# Designing a minibinder against a Rhodococcus short-chain oxidoreductase

Target, an SDR family NAD(P)-dependent oxidoreductase from Rhodococcus: MGSTSWWSTPASGSSLQKFHESTTERYRAVMATNVDGAFFTMRETSRVLVEQGTGGSMIVTSSLGALQGAGRNQPYVASKAAVLALANGCAVEFARHRIRVNSVLPGRIATDMTGPLQESDVFNSNVIGRVPLGRWGTPEDFEGIAVYLASDASSFQTGSTTLIDGGYSMF

Starting binder, an 80-residue minibinder: MEIKILGPVILIILEDPDGLSGAGIDIVPNKPLEDETEEEVFENVRKASREFMERLAEVQMKQLEEELENDDDDDDDELQ

A model of the two together, with the target as the first chain:
Amino acid sequence: MGSTSWWSTPASGSSLQKFHESTTERYRAVMATNVDGAFFTMRETSRVLVEQGTGGSMIVTSSLGALQGAGRNQPYVASKAAVLALANGCAVEFARHRIRVNSVLPGRIATDMTGPLQESDVFNSNVIGRVPLGRWGTPEDFEGIAVYLASDASSFQTGSTTLIDGGYSMF
Amino acid sequence: MEIKILGPVILIILEDPDGLSGAGIDIVPNKPLEDETEEEVFENVRKASREFMERLAEVQMKQLEEELENDDDDDDDELQ
């Protein structure tokens, strides 16, 4: 009948669409979730931070898709870039309220749950062979940048974008 | 959209209808809530980062599986 959950079942149809066959519905769904969601979220949280008068740090984590093209997924790619543009505009405007806004772009990540599949020759040849540091990223690889961006150590940094991808995007 | 509260840290996960993550947004106010120390805030920042990255890894794996399935389906039209 179906799998045990929606996230473990292959989609009956793919989210990837040839561009000339792309549906308005797919486009709208991606934009409403990613772009409108980011806009409304940043707007509402900035209202709280401005009212409190305490300043703060916003850390936007997106993906390499914001910088790189990918076929059959133009709405996703566009939304990732739009989120960075929103973050940068907010960085400029929120600075007067002592709110910094910085972005992080992760590469390919493995976890304990996904690791066994990621050790197969098929997945490794498609990913690791293109990562100069020769390994998948892990969630732990991003803890340091998150703390740094949250702390006073980064007090002169706003509107920045940091790639943490093991060198993937330079290969 | 999913929102998680980790002490003073707010993690927002933007997720499109197909389960692909759009972005993670962490909001960290400059002042700790009430009695929290700076180190407690930073531990919550680390936790928020880990939680988003774990979600991203799951999404990336699902996307790779879809890419492999679509190559078999769409490119089998016998290109002319």

The binder meets the target through two strands and one long helix. Strand 3 of the binder (S21 to P29) runs beside the target strand G56 to T61, and G24, D26 and V28 pair backbone to backbone with the target's T61, I59 and S57. Behind that pairing, the binder's I12, L14, I25 and I27 rest on a target helix lined by G37, A38, T41, T45 and L49. The binder's helix starts against the target's E143, A146, V147 and A150, passes P106 to I109, and ends in a run of acids near the target's K18 and R72. In the loop before strand 3, D16 and D18 both form salt bridges with the target's R26.

Every structure and every binding outcome below is computed, with no laboratory measurement behind it, so whether any of these designs really binds is unknown.

## 1. L20->P with R50->V

L20 opens strand 3 of the binder and comes near the target's S15, R26 and Y76 without settling on them. R50, on the helix, lies against P139 and forms a salt bridge with E143. Predicted binding with L20->P and R50->V worsens by a wide margin, and the baseline stays as it is. P20 keeps only a loose approach to R26, while V50 still touches P139 and E143. The whole pose shifts: L14 comes away from G37 and A38, and D16 loses its bridge to R26. One likely factor is that valine has no charge to offer E143, but the two replacements came together and their shares can't be separated.

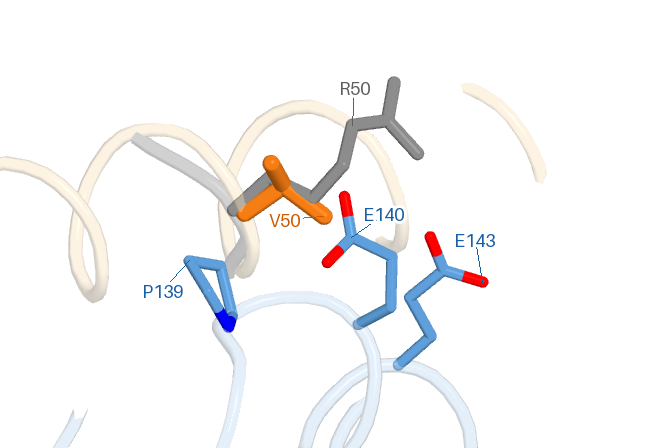
Close-up of R50->V, with the old side chain in gray, the new one in orange and the target's P139, E140 and E143 in blue. Here and below, any dashes link polar atoms that lie close in one sampled model; only those that persist from model to model count as bonds in the text.

## 2. D26->I

D26 sits mid-strand in the binder, and its backbone pairs with that of the target's I59. Its side chain has no listed partner. The predicted binding outcome for D26->I, with the baseline as the point of comparison, is a gain, so I26 is carried forward. The backbone pairing with I59 is unchanged. Around it, M1 now reaches T41, L14 reaches N34 and I25 reaches M42. A plausible reason is that the strand sheds a charge that nothing on the target answers.

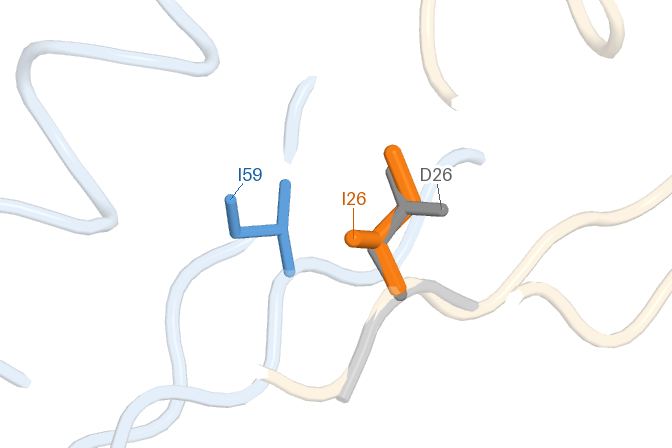
Close-up of D26->I beside the target's I59.

## 3. I12->H with G24->V

I12, on strand 2 of the binder, rests on the target's T41. G24, on strand 3, pairs backbone to backbone with T61. I12->H with G24->V is expected to weaken binding severely, and the baseline stands. Both direct contacts survive, with H12 still on T41 and V24 still paired with T61. The neighbors rearrange: I25 gains T41 but gives up V60, and L14 leaves N34. These contacts don't account for so large a drop. Histidine's polarity in a greasy spot, or valine's bulk where glycine had no side chain, may contribute.

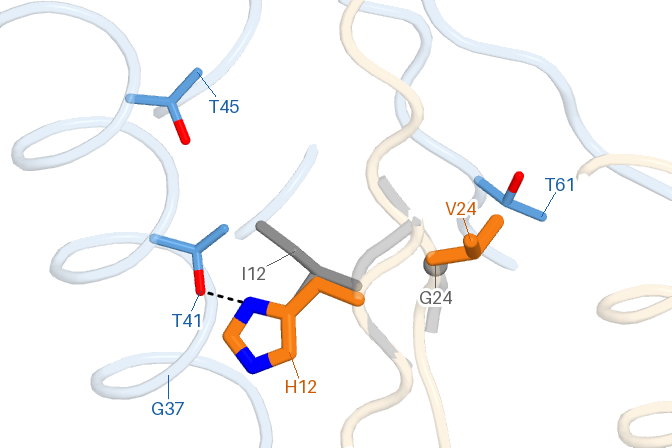
Close-up of I12->H and G24->V, with the target's G37, T41, T45 and T61.

## 4. D72->L

D72 lies in the acidic stretch near the end of the binder's helix and has no steady contact with the target. On the matter of D72->L, predicted binding is unaffected, and the baseline is kept. L72 finds no partner either. Two small contacts elsewhere disappear, L14 with N34 and N30 with T54. The likely reason is simply that this side chain is out of the target's reach.

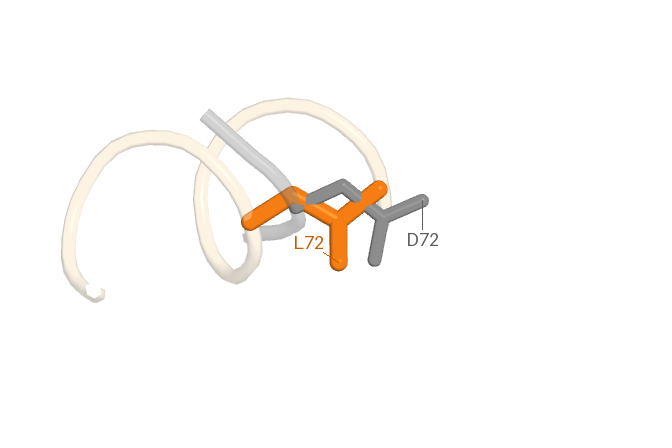
Close-up of D72->L, where no target residue is close enough to be drawn.

## 5. I26->A

This replacement returns to the mid-strand position, where I26 pairs through its backbone with the target's I59. Predicted binding with I26->A worsens, and I26 stays in the baseline. A26 keeps the same backbone pairing, so the loss doesn't come from there. Contacts farther away drop out: P29 with L49, N30 with T54, and Q60 with R108. Alanine's smaller side chain probably supports the strand less well than isoleucine's.

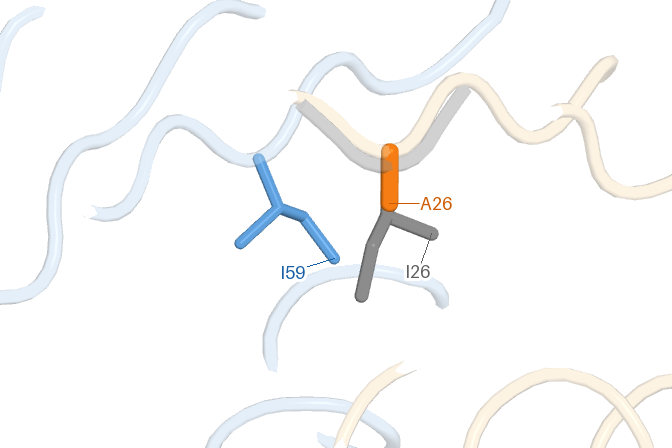
Close-up of I26->A beside the target's I59.

## 6. E58->K with D76->E

E58, midway along the binder's helix, passes near the target's M113 and T114 without a firm contact. D76, near the helix's end, forms salt bridges with K18 and R72. The predicted binding outcome for E58->K with D76->E, measured against the baseline, is a wash, and neither is adopted. K58 touches nothing steadily, and E76 loses both bridges. Meanwhile A57 picks up A110, L68 picks up L117, and M61 trades L117 for W136. The tail is crowded with acids, so its remaining negative charge may soften the loss of one residue's bridges.

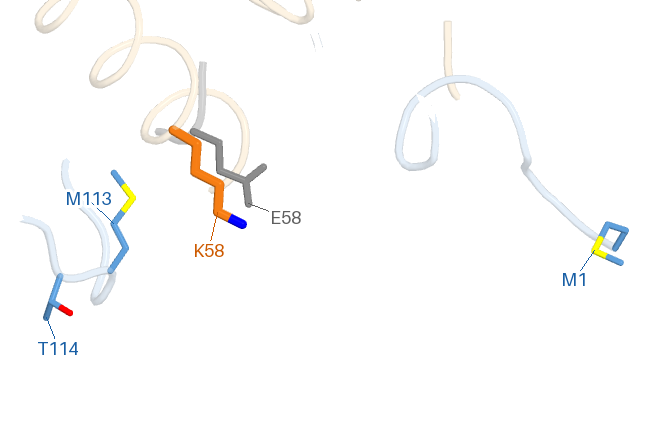
Close-up of E58->K, with the target's M1, M113 and T114.

## 7. G24->L with P29->S

G24 again supplies its backbone pairing with the target's T61, and P29, at the end of the same binder strand, rests on L49. G24->L with P29->S is expected to weaken binding, and the baseline remains. L24 preserves the pairing with T61, and S29 swaps its greasy contact for a hydrogen bond to Q52. But L14 leaves N34, and I25 lets go of both M42 and V60. Leucine's bulk at 24 may disturb this packing, though the contribution of S29 isn't isolated.

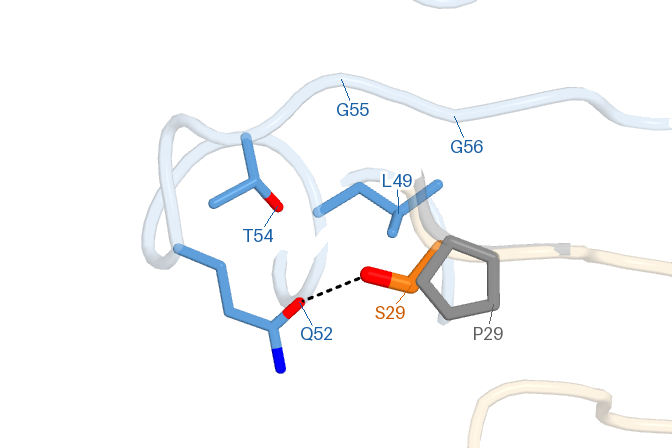
Close-up of P29->S, with the target's L49, Q52, T54, G55 and G56.

## 8. G19->T with G22->I

G19 sits in the binder's loop before strand 3 and has no steady target contact. G22, just inside the strand, makes a backbone hydrogen bond to the target's K80. On the matter of G19->T with G22->I, predicted binding improves, and both replacements join the baseline. T19 makes a backbone hydrogen bond to R26 and rests on V30, while I22 keeps the bond to K80. S21 now meets T33 and I25 meets T41. In exchange, D16 loses its bridge to R26, M1 leaves T41 and L14 leaves N34. Side chains where glycine had none may help by adding contact surface, but which of the two matters more is unknown.

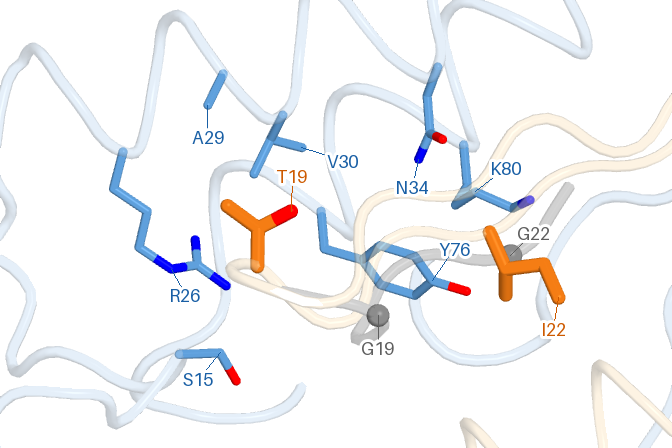
Close-up of G19->T and G22->I, with the target's S15, R26, A29, V30, N34, Y76 and K80.

## 9. Q63->M with Q80->L

Q63, on the binder's helix, comes near the target's L16, N73 and Y76 without settling. Q80 is the binder's last residue and has no steady partner. Predicted binding with Q63->M and Q80->L holds, so the baseline is unchanged. M63 now rests on Y76, P29 regains L49, and L80 still touches nothing. A single added greasy contact at 63 seems too little to matter.

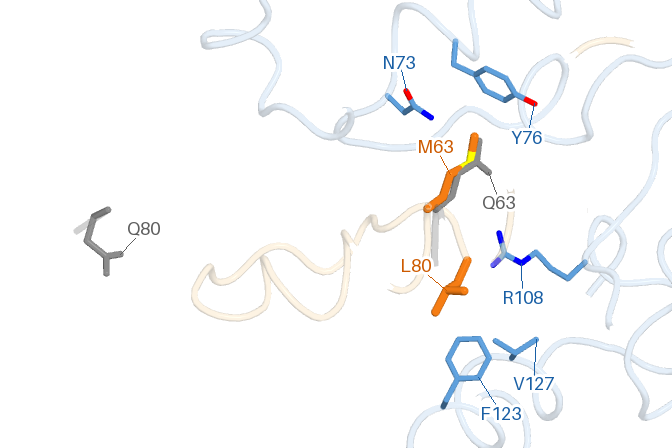
Close-up of Q63->M and Q80->L, with the target's N73, Y76, R108, F123 and V127.

## 10. Q80->L

Here the terminal replacement stands alone, at a position with no steady target contact. The predicted binding outcome for Q80->L, set against the baseline, is a wash, and Q80 stays. L80 gains no partner. With nothing from the target held nearby, the swap from polar to greasy probably has little to act on.

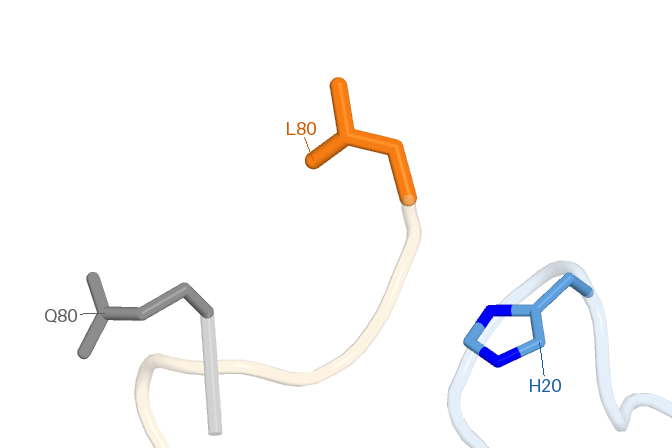
Close-up of Q80->L, with the old binder laid onto the new pose and the target's H20 drawn.

## 11. A23->Q with I27->V

A23, on the binder's strand 3, lies close to the target's N34, T61 and K80 but makes little of them. I27, farther along, rests on T45 and M58. A23->Q with I27->V is expected to leave binding as is, and the baseline is kept. Q23 is busy: it touches N34 and V83, and its side chain hydrogen-bonds to K80 and to the backbone of T61. V27 keeps T45 and M58 and adds L49. Against that, L14 loses A38, and I25 loses T41 and V60. The new polar contacts may be paid for in greasy ones.

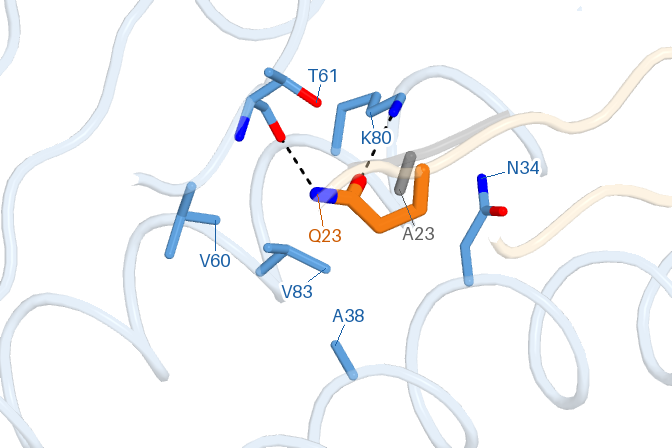
Close-up of A23->Q, with the target's N34, A38, V60, T61, K80 and V83.

## 12. A23->Q with Q80->L

The same glutamine replaces A23, with its loose approach to the target's N34, T61 and K80, this time alongside the contact-free Q80. On the matter of A23->Q with Q80->L, predicted binding is unaffected, and neither is adopted. Q23 repeats its contacts with N34, V83, T61 and K80, and L80 again has none. P29 gains L49 and D74 gains a bridge to K18, while I25 loses V60 and N30 loses G56. Once more, gains and losses appear to cancel.

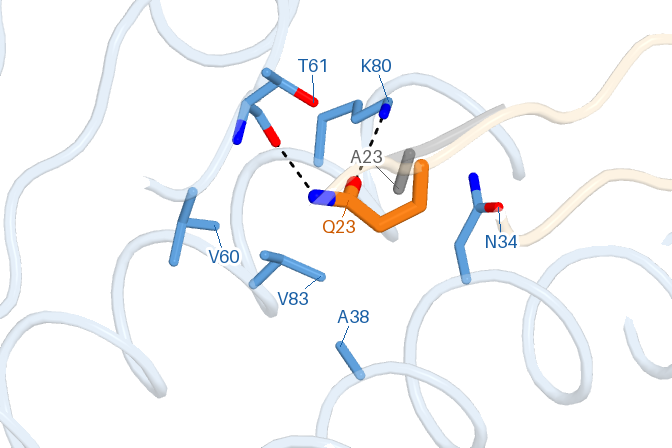
Close-up of A23->Q in this design, with the target's N34, A38, V60, T61, K80 and V83.

## 13. D73->E

D73 belongs to the acidic end of the binder's helix and has no steady target contact. Predicted binding with D73->E holds, and the baseline stays. E73 has no partner either, though its neighbor D74 picks up a salt bridge with K18. The replacement keeps the charge and only lengthens the side chain, which fits so quiet a result.

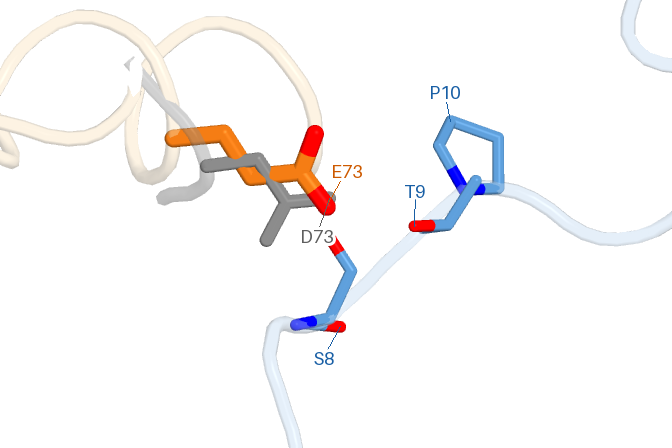
Close-up of D73->E, with the target's S8, T9 and P10.

## 14. A23->Y with M53->S

A23 is the same lightly engaged strand residue as before. M53, on the binder's helix, rests on the target's P106, P139 and F142. The predicted binding outcome for A23->Y with M53->S, relative to the baseline, is a wash, and both original residues remain. Y23 spreads over G37, A38, T41 and V83 and hydrogen-bonds to T41, while S53 keeps only P139. Nearby, L14 loses A38, and T19 loses its bond to R26. The large aromatic ring may be compensating for the small serine, but neither replacement is tested alone.

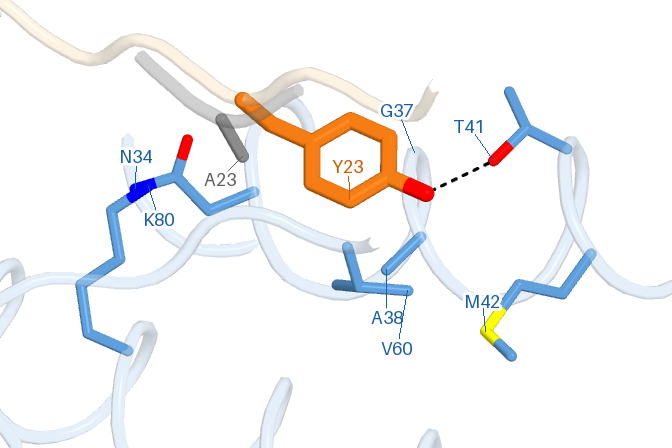
Close-up of A23->Y, with the target's N34, G37, A38, T41, M42, V60 and K80.

## 15. E67->L

E67, in the lower part of the binder's helix, lies against the target's L16 and forms no salt bridge. E67->L is expected to leave binding as is, and the baseline is kept. L67 holds L16 and adds R72, I22 reaches Y76, and L68 reaches L117. The extra contacts bring no predicted benefit, and they don't show why.

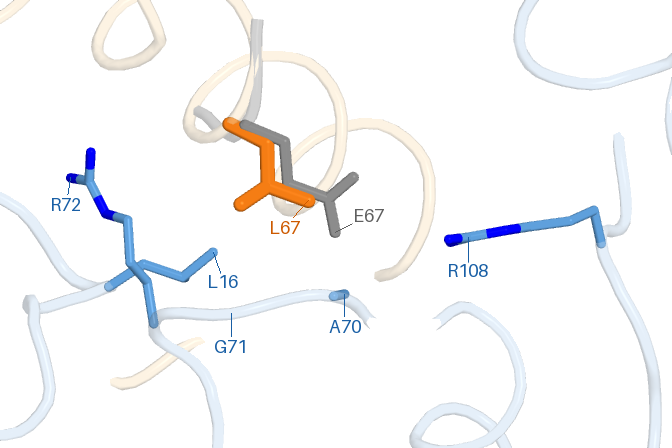
Close-up of E67->L, with the target's L16, A70, G71, R72 and R108.

## 16. I26->V

The mid-strand position comes up once more, with I26 paired through its backbone to the target's I59. On the matter of I26->V, predicted binding is unaffected, and I26 stays. V26 keeps the same pairing, and no other contact changes. Valine is greasy and nearly as large as isoleucine, which probably explains why the swap goes unnoticed.

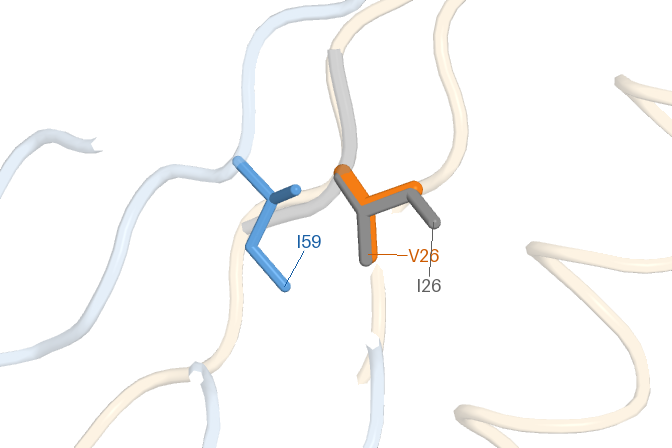
Close-up of I26->V beside the target's I59.

## The best design

The overall best is the design from section 8, which carries D26->I, G19->T and G22->I. Its binding is predicted to be far better than the starting design's, and its modelled interface is confident.

Final binder: MEIKILGPVILIILEDPDTLSIAGIIIVPNKPLEDETEEEVFENVRKASREFMERLAEVQMKQLEEELENDDDDDDDELQ

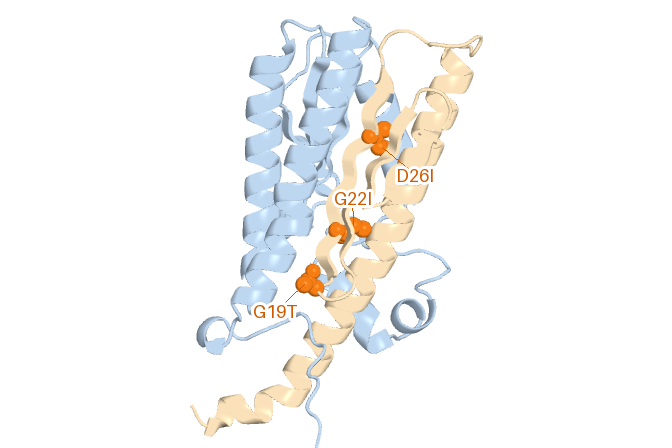
The whole final complex, target in pale blue and binder in pale orange, with the side chains that differ from the start shown as orange spheres.

## What this target wants from a binder

The predictions favor a strand that pairs with the target's G55 to T61 and is greasy where it counts. Position 26 is the clearest case, since each replacement there was tried alone: isoleucine and valine do equally well, while aspartate and alanine do worse. Position 24 seems best left as glycine, because valine and leucine both accompany losses, though never on their own. Threonine at 19 and isoleucine at 22 help as a pair. Position 23 tolerates glutamine or tyrosine, but their many new contacts bring no predicted gain.

Beside the strand, I12, L14, I25 and I27 supply greasy surface for the target helix around A38, T41 and T45. Valine at 27 appears acceptable, and histidine at 12 is suspect, though it was tried only together with a change at 24.

On the binder's helix, F42 and V45 cover A146, V147 and A150, while R50 answers the charge of E143. Losing that arginine, together with placing a proline at 20, goes with a large predicted drop, so both are best avoided. Q60 reaches the backbone of G107 and I109 through its side chain, a contact worth keeping even though no replacement tests it.

The acidic end of the helix suits the target's K18 and R72, yet single changes at 72 and 73 are predicted to make no difference, nor does the one at 76 made together with 58. Effort there, or at the terminal residue 80, promises less than care with the strand.